Substitutions in a nanobody against an HPt domain-containing protein

The target is an HPt domain-containing protein from Planctomycetaceae: MQPVRSEYASDPDYEELIADFVAVMPERISELELVLGQRAHDELKRKAHQLKGAGGGYGFPELSLLAAQVESACRENRTDDILELTAELISYLRRISV

The starting nanobody, numbered sequentially along its chain, is the first template: EVQLVESGGGTVQPGGSLRLSCEVSGTLSNILGMGWDRQAPGKQRELVATINSLGQTNYADSVKGRFAISRDKDKNTVYLEMNNLKPEDTAVYYCDVLDLDPSRGRITESWGQGTQVTVSS

This is the structural model for those sequences.
């Protein structure tokens, strides 16, 4: 619905890094959807861990918080939370913009 | 809003085969995957096999090499071919579907009433 912009959006040194990050989001979303469709929760945990690590560096701290919640739900095998939190993560990723 | 109807269960001897079918109907937005779970008496429900939108599959270790999941996208039907059946495969088998509604940002899991598979001598 509303786009989410990087905390570093006004910094010209980050312009290309942010653009590259945003450009790969459709692929990252597709990867999450495919992995969830297989119920491959160990793989989902790994992908969430990668997104958690990337969020702060590209100026998306909310991404890191959502991804950490998905990772935690997978680690603890909280199946209902996995579905809810991954849907929130996917929704957030669709909003990421330059 | 989503209905799943399983069929194909029954009683077979050890080493036998069965083919389960599941027909999915109703309002679906974006099917992320379909699959089969099972529940034996006194045990927790366990995942058996899944197939995602690209046809990639995942199997429980206890059924690998014996069971095969497949999907007919034209009919929204998923199948489970079960070969070399063992008494420990005795359970109620449930078909399930994961659907993503991107406008609501919500993933739902739906499953049917189940079909009984009994493997006994």
């Amino acid at each position: 619905m509303q786009p989410v912009r990087s905390e570093y959006a006004s910094d010209p040194d980050y312009e290309e890094l942010i653009a590259d990050f945003v450009a790969v989001m459709p692929e990252r979303i597709s990867e999450l959807e495919l992995v969830l469709g297989q119920r491959a929760h160990d793989e989902l945990k790994r992908k969430a861990h990668q997104l958690k690590g990337a969020g702060g560096g590209y100026g998306f701290p909310e991404l890191s918080l959502l991804a950490a919640q998905v990772e935690s739900a997978c680690r603890e095998n909280r199946t209902d939370d996995i579905l809810e939190l991954t849907a929130e993560l996917i929704s957030y990723l669709r909003r990421i913009s330059v | 809003e989503v209905q799943l109807v399983e069929s194909g269960g029954g009683t077979v001897q050890p080493g036998g085969s069965l083919r389960l079918s599941c027909e999915v109907s109703g309002t679906l937005s974006n099917i992320l995957g379909m699959g089969w779970d099972r529940q034996a008496p006194g045990k927790q429900r366990e995942l058996v096999a899944t197939i995602n939108s690209l046809g990639q599959t995942n199997y429980a270790d206890s059924v690998k090499g014996r069971f095969a999941i497949s999907r007919d996208k034209d009919k929204n039907t998923v199948y489970l071919e079960m070969n070399n059946l063992k008494p420990e495969d005795t359970a109620v088998y449930y078909c399930d579907v994961l659907d993503l509604d991107p406008s609501r940002g919500r993933i739902t899991e739906s499953w049917g009433q189940g079909t009984q598979v009994t493997v006994s001598s």

All structures and binding effects here are computed, not measured, and may be mistaken.

1. What happens with lysine in place of Arg106, a CDR3 residue that grazes the target's Ala87? Prediction: affinity is essentially unchanged, and the template stays. Lysine makes the same faint contact, so either long, positive side chain seems to serve.

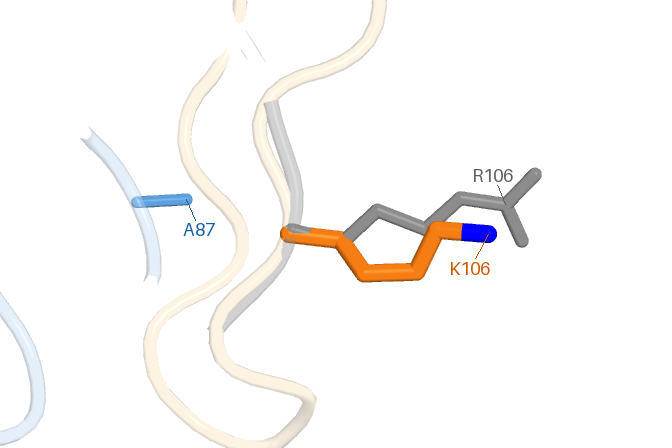
Lysine in place of Arg106 near Ala87, with the old side chain gray, the new one orange and the target blue, as in all close-ups. Dashes in these pictures mark polar contacts in a single prediction; the text counts only contacts that most of the models share.

2. Ser29, in CDR1, has no lasting contact with the target. What does tyrosine do in its place? Prediction: it strengthens binding, and this variant becomes the template. Tyrosine finds no regular partner either, so the contacts leave the gain unexplained.

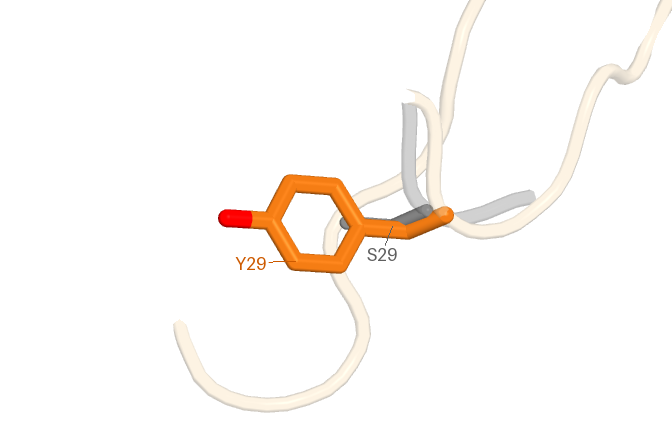
Tyrosine in place of Ser29, with no target residue close enough to draw.

3. Asn52, in CDR2, hydrogen-bonds to the backbone of the target's Leu34 and lies against Gly37 and Gln38. How does histidine fare in its place? Prediction: affinity is far lower. No reliable bound arrangement emerges, perhaps because the ring cannot fit where the small amide meets the backbone.

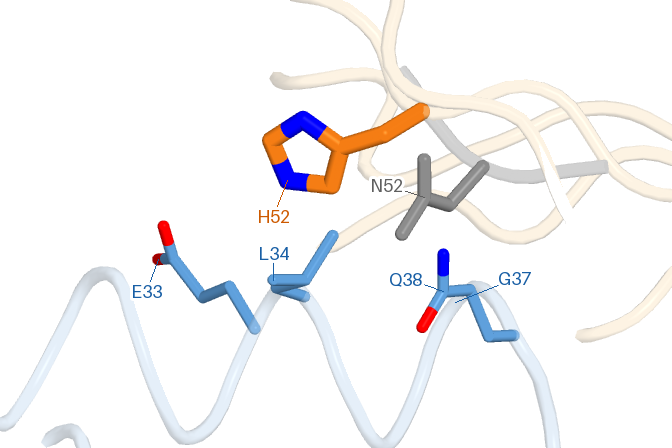
Histidine in place of Asn52, with the target's Glu33, Leu34, Gly37 and Gln38.

4. What about leucine in place of Ile51, a CDR2 residue that only brushes the target's Gly37? Prediction: binding is about the same, and isoleucine stays. The contact remains marginal, and the two similar hydrophobic residues appear interchangeable.

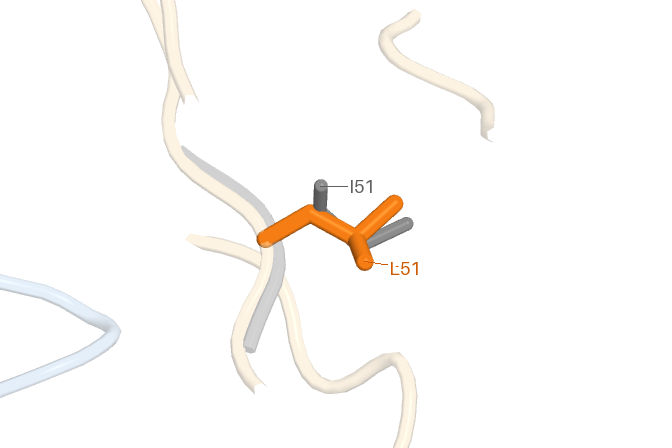
Leucine in place of Ile51, with no target residue within drawing range.

5. How does threonine behave in place of Asn52, the hydrogen-bond partner of the target's Leu34 backbone? Prediction: it greatly weakens binding. Threonine touches Leu34, Gly37 and Gln38 but lacks that bond. Despite some new contacts nearby, the binder's Leu54 leaves Leu34, and its Thr57 loses a backbone hydrogen bond to Gln38. Together with the histidine variant, this suggests that asparagine's particular shape and bonding matter.

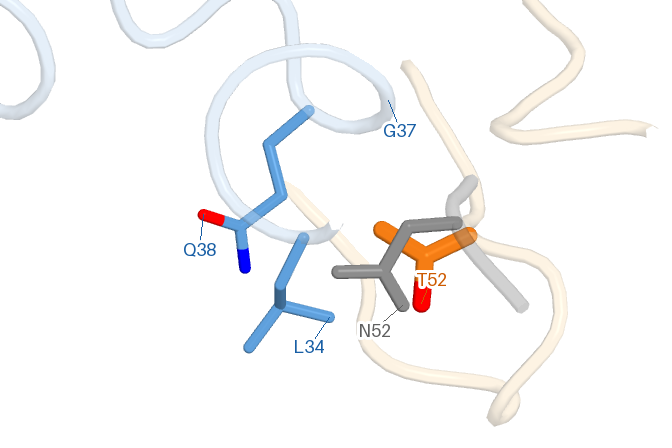
Threonine in place of Asn52, with the target's Leu34, Gly37 and Gln38.

6. Thr50, in CDR2, hydrogen-bonds to the target's Gln38 backbone and rests against Gln38 and Arg39. What follows from aspartate in its place? Prediction: affinity is lower. Aspartate forms a salt bridge with Arg39 but gives up the hydrogen bond, since a carboxylate cannot donate one as a hydroxyl can. The new charge pair apparently does not repay that loss.

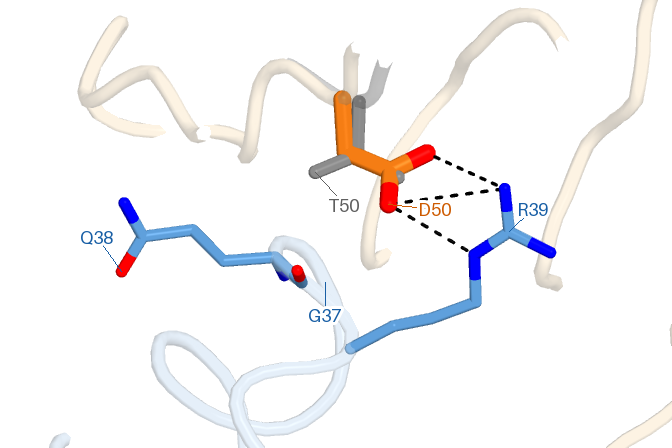
Aspartate in place of Thr50, with the target's Gly37, Gln38 and Arg39.

7. Asn30, in CDR1, skims the target's Glu33, while Gln56, in CDR2, leans on Gln38. What comes of tyrosine in place of Asn30 together with lysine in place of Gln56? Prediction: the pair weakens binding. Tyrosine hydrogen-bonds to Glu33 and touches Arg94, while lysine only grazes the target's Ser30 and Leu34. The nanobody shifts, and its Thr50 and Asn52 lose their hydrogen bonds to the target's backbone. That may be the cost, though neither substitution can be singled out.

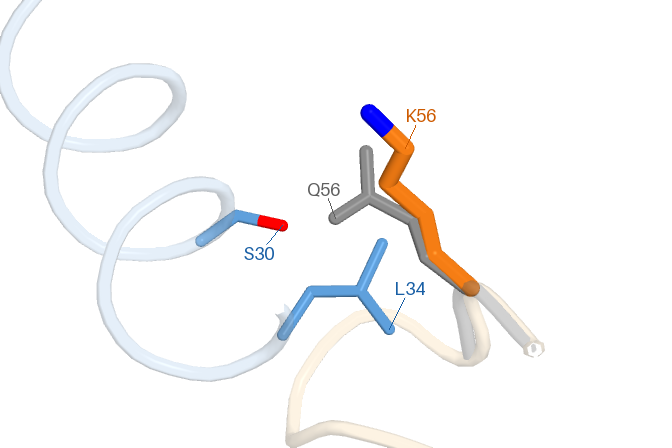
Lysine in place of Gln56 near the target's Ser30 and Leu34, with the old binder laid onto the new pose.

8. Gly33, in CDR1, lightly touches the target's Gly37, and Ile107, in CDR3, sits against Ala87. What of asparagine in place of Gly33 with glycine in place of Ile107? Prediction: affinity falls sharply, and the complex cannot be placed with confidence. Crowding at position 33, lost hydrophobic contact at 107, or both could be responsible.

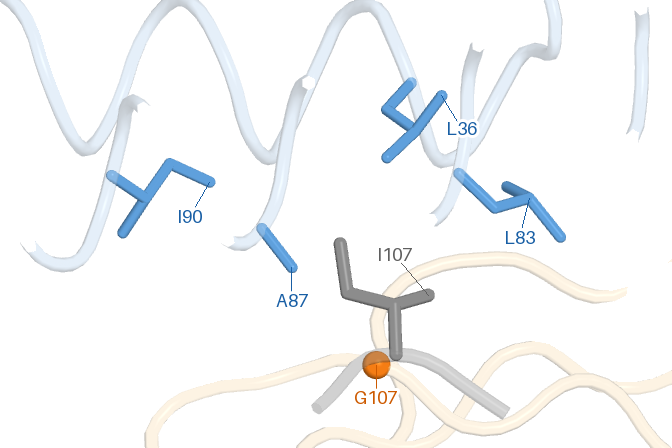
Glycine in place of Ile107, laid onto the template's pose, with the target's Leu36, Leu83, Ala87 and Ile90.

9. Asn30 has only its faint contact with the target's Glu33, and Pro102, in CDR3, has no consistent partner. What results from arginine in place of Asn30 and isoleucine in place of Pro102? Prediction: affinity is higher, and both substitutions enter the template. Arginine forms a salt bridge with Glu33, although it also approaches the like charge of the target's Arg94. Isoleucine lies against Arg94. Either new contact could account for the gain.

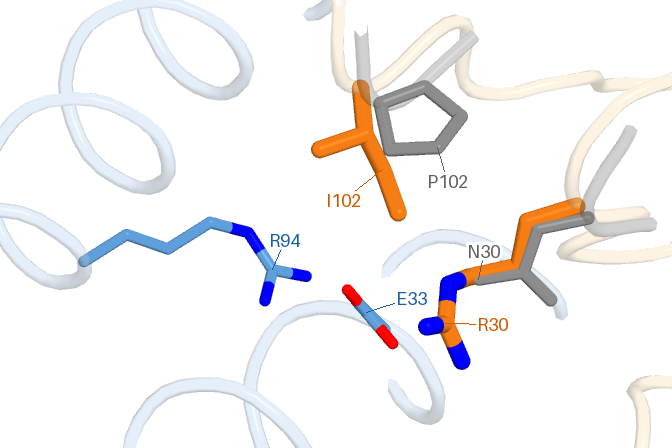
Arginine in place of Asn30 and isoleucine in place of Pro102, with the target's Glu33 and Arg94.

10. What does alanine do in place of Leu32, the CDR1 residue resting on the target's Glu33? Prediction: it weakens binding by a large margin. Alanine scarcely reaches Glu33 and Gly37, and new contacts from the binder's Ile107 to Leu36 and Thr86 do not compensate. Leucine's nonpolar bulk probably fills space that a methyl group leaves empty.

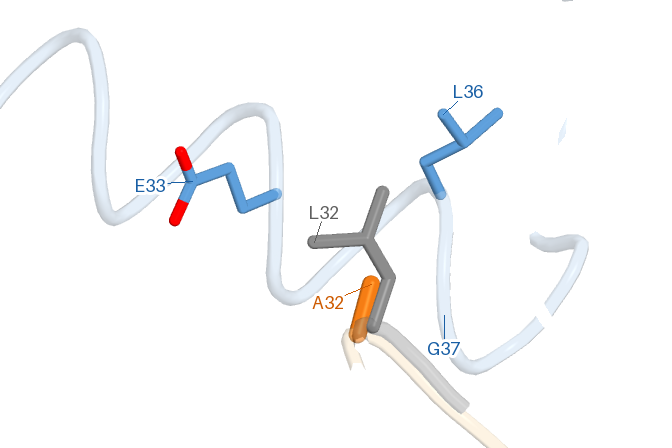
Alanine in place of Leu32, with the target's Glu33, Leu36 and Gly37.

11. In the current template, Ile107 contacts the target's Leu83 and Ala87. How does methionine compare in its place? Prediction: affinity drops. Methionine keeps Ala87 but trades Leu83 for Leu36, and the binder's Leu98 loses touch with Arg39. A compact, branched side chain may suit this hydrophobic patch better than a flexible one.

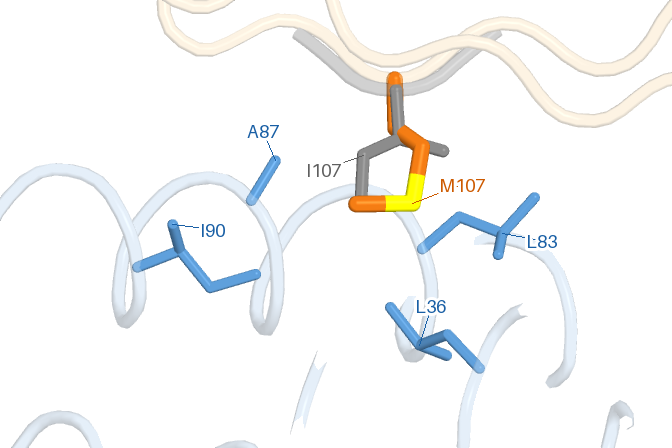
Methionine in place of Ile107, with the target's Leu36, Leu83, Ala87 and Ile90.

12. What about asparagine in place of Leu32, against the target's Glu33? Prediction: binding weakens. Asparagine keeps the contact and adds a hydrogen bond to the Glu33 backbone, while the binder's Ile107 swaps Leu83 for Leu36. Taken with alanine, this suggests that the position needs both size and hydrophobicity, and asparagine supplies mainly size.

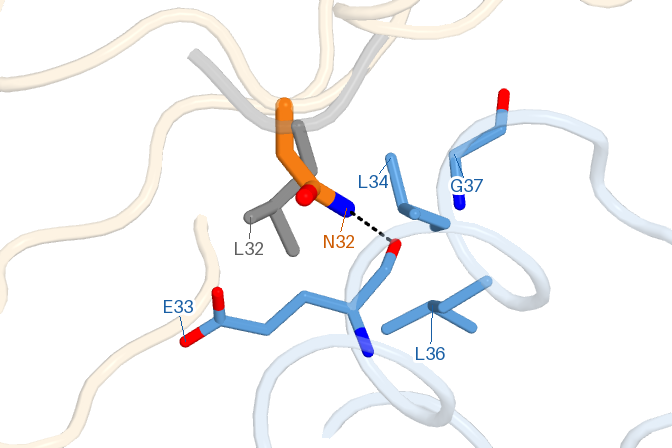
Asparagine in place of Leu32, with the target's Glu33, Leu34, Leu36 and Gly37.

13. Arg106 still makes only glancing contact with the target's Ala87. What happens with glycine in its place? Prediction: affinity is lower. The glancing contact persists, but the binder's Ile102 comes away from Arg94. Since lysine was tolerated, a likely reason is that glycine makes CDR3 too flexible.

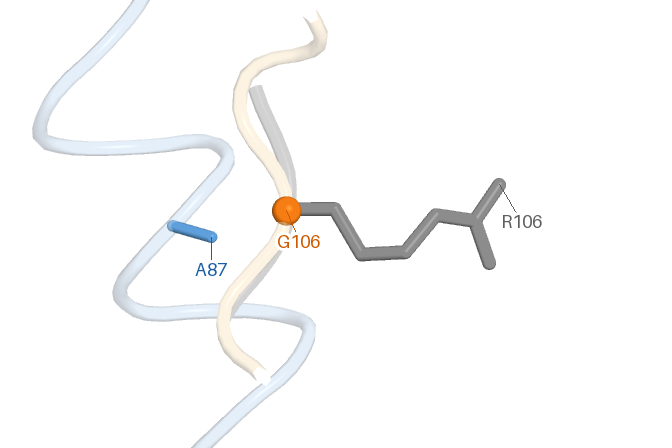
Glycine in place of Arg106, with the target's Ala87.

14. In CDR3, Leu98 nestles against the target's Leu36, Arg39 and Leu83, and Glu109 forms a salt bridge with Arg39. What is the effect of phenylalanine in place of Leu98 plus isoleucine in place of Glu109? Prediction: binding is much weaker. Phenylalanine loses Leu36, and isoleucine touches Leu83, which the binder's Ile107 leaves for Leu36. The salt bridge from position 109 is gone, though framework Asp37 now pairs with Arg39. The larger ring may fit poorly, but the two effects cannot be separated.

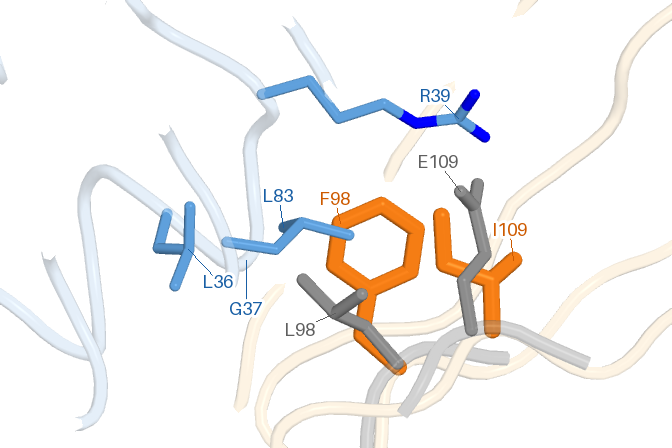
Phenylalanine in place of Leu98 and isoleucine in place of Glu109, with the target's Leu36, Gly37, Arg39 and Leu83.

15. And glutamine alone in place of Glu109, that salt-bridge partner of the target's Arg39? Prediction: it strengthens binding, giving a new template. Glutamine only brushes Arg39 and Leu83, and the binder's Leu98 loses contact with Arg39, but Asp37 again takes up a salt bridge. With the binder's Asp96 also paired to Arg39, a third acid nearby may have been more burden than help.

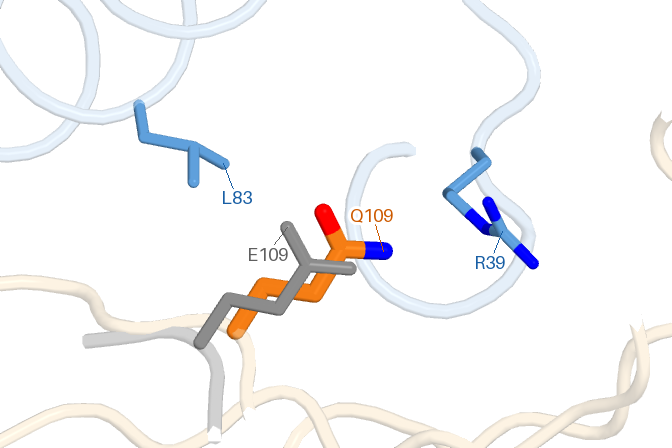
Glutamine in place of Glu109, with the target's Arg39 and Leu83.

16. Gly33 lies just within reach of the target's Gly37, and Gly105, in CDR3, of Ala87 and Ser91. What follows from methionine in place of Gly33 and asparagine in place of Gly105? Prediction: affinity is far lower, with no dependable bound structure. Either site may lack room for a side chain or need glycine's backbone freedom.

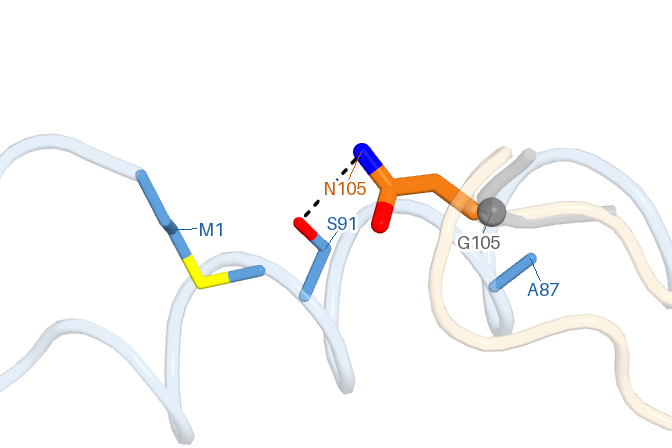
Asparagine in place of Gly105, with the target's Met1, Ala87 and Ser91.

The best design is variant 15, carrying Tyr29, Arg30, Ile102 and Gln109. Its interface is modelled with confidence, and its predicted affinity is far higher than that of the starting nanobody.

Its sequence is: EVQLVESGGGTVQPGGSLRLSCEVSGTLYRILGMGWDRQAPGKQRELVATINSLGQTNYADSVKGRFAISRDKDKNTVYLEMNNLKPEDTAVYYCDVLDLDISRGRITQSWGQGTQVTVSS

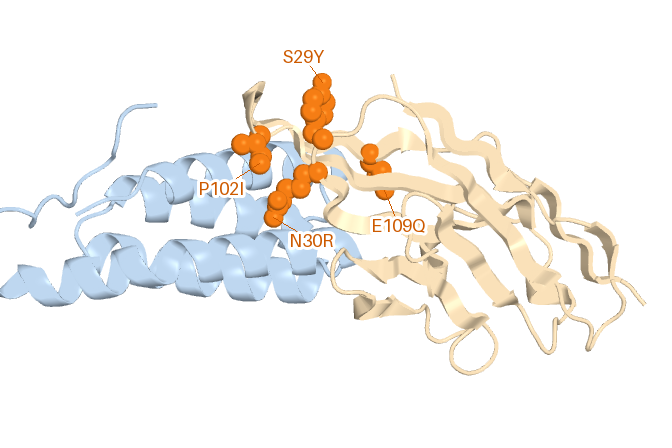
The final complex, with the target pale blue, the binder pale orange and side chains that differ from the start as orange spheres.

The predictions favor a binder whose CDR2 makes precise hydrogen bonds around the end of the target helix bearing Leu34 and Gln38. The binder's Asn52 and Thr50 bond to the target's backbone there, with Thr57 and Asn58 also engaging Gln38 and Leu54 covering Leu34. The target's Arg39 is well served by Asp37 and Asp96, with neutral glutamine at binder position 109. The target's Glu33 takes hydrophobic cover from Leu32 and Leu100 and a salt bridge from Arg30, while the patch of Leu36, Leu83 and Ala87 suits the branched side chains of Leu98 and Ile107. Tyrosine at binder position 29 is favored for reasons the contacts do not show, and Ile102 only as tested alongside Arg30.

The predictions argue against replacing the binder's Asn52, placing an acid at 50, making 32 small or polar, or putting glycine at 106 or methionine at 107. Keeping the binder's Gly33 and Gly105 is prudent, although they were changed only in paired substitutions. A new hydrogen bond or salt bridge is not expected to pay here when it costs a backbone bond or a good hydrophobic fit.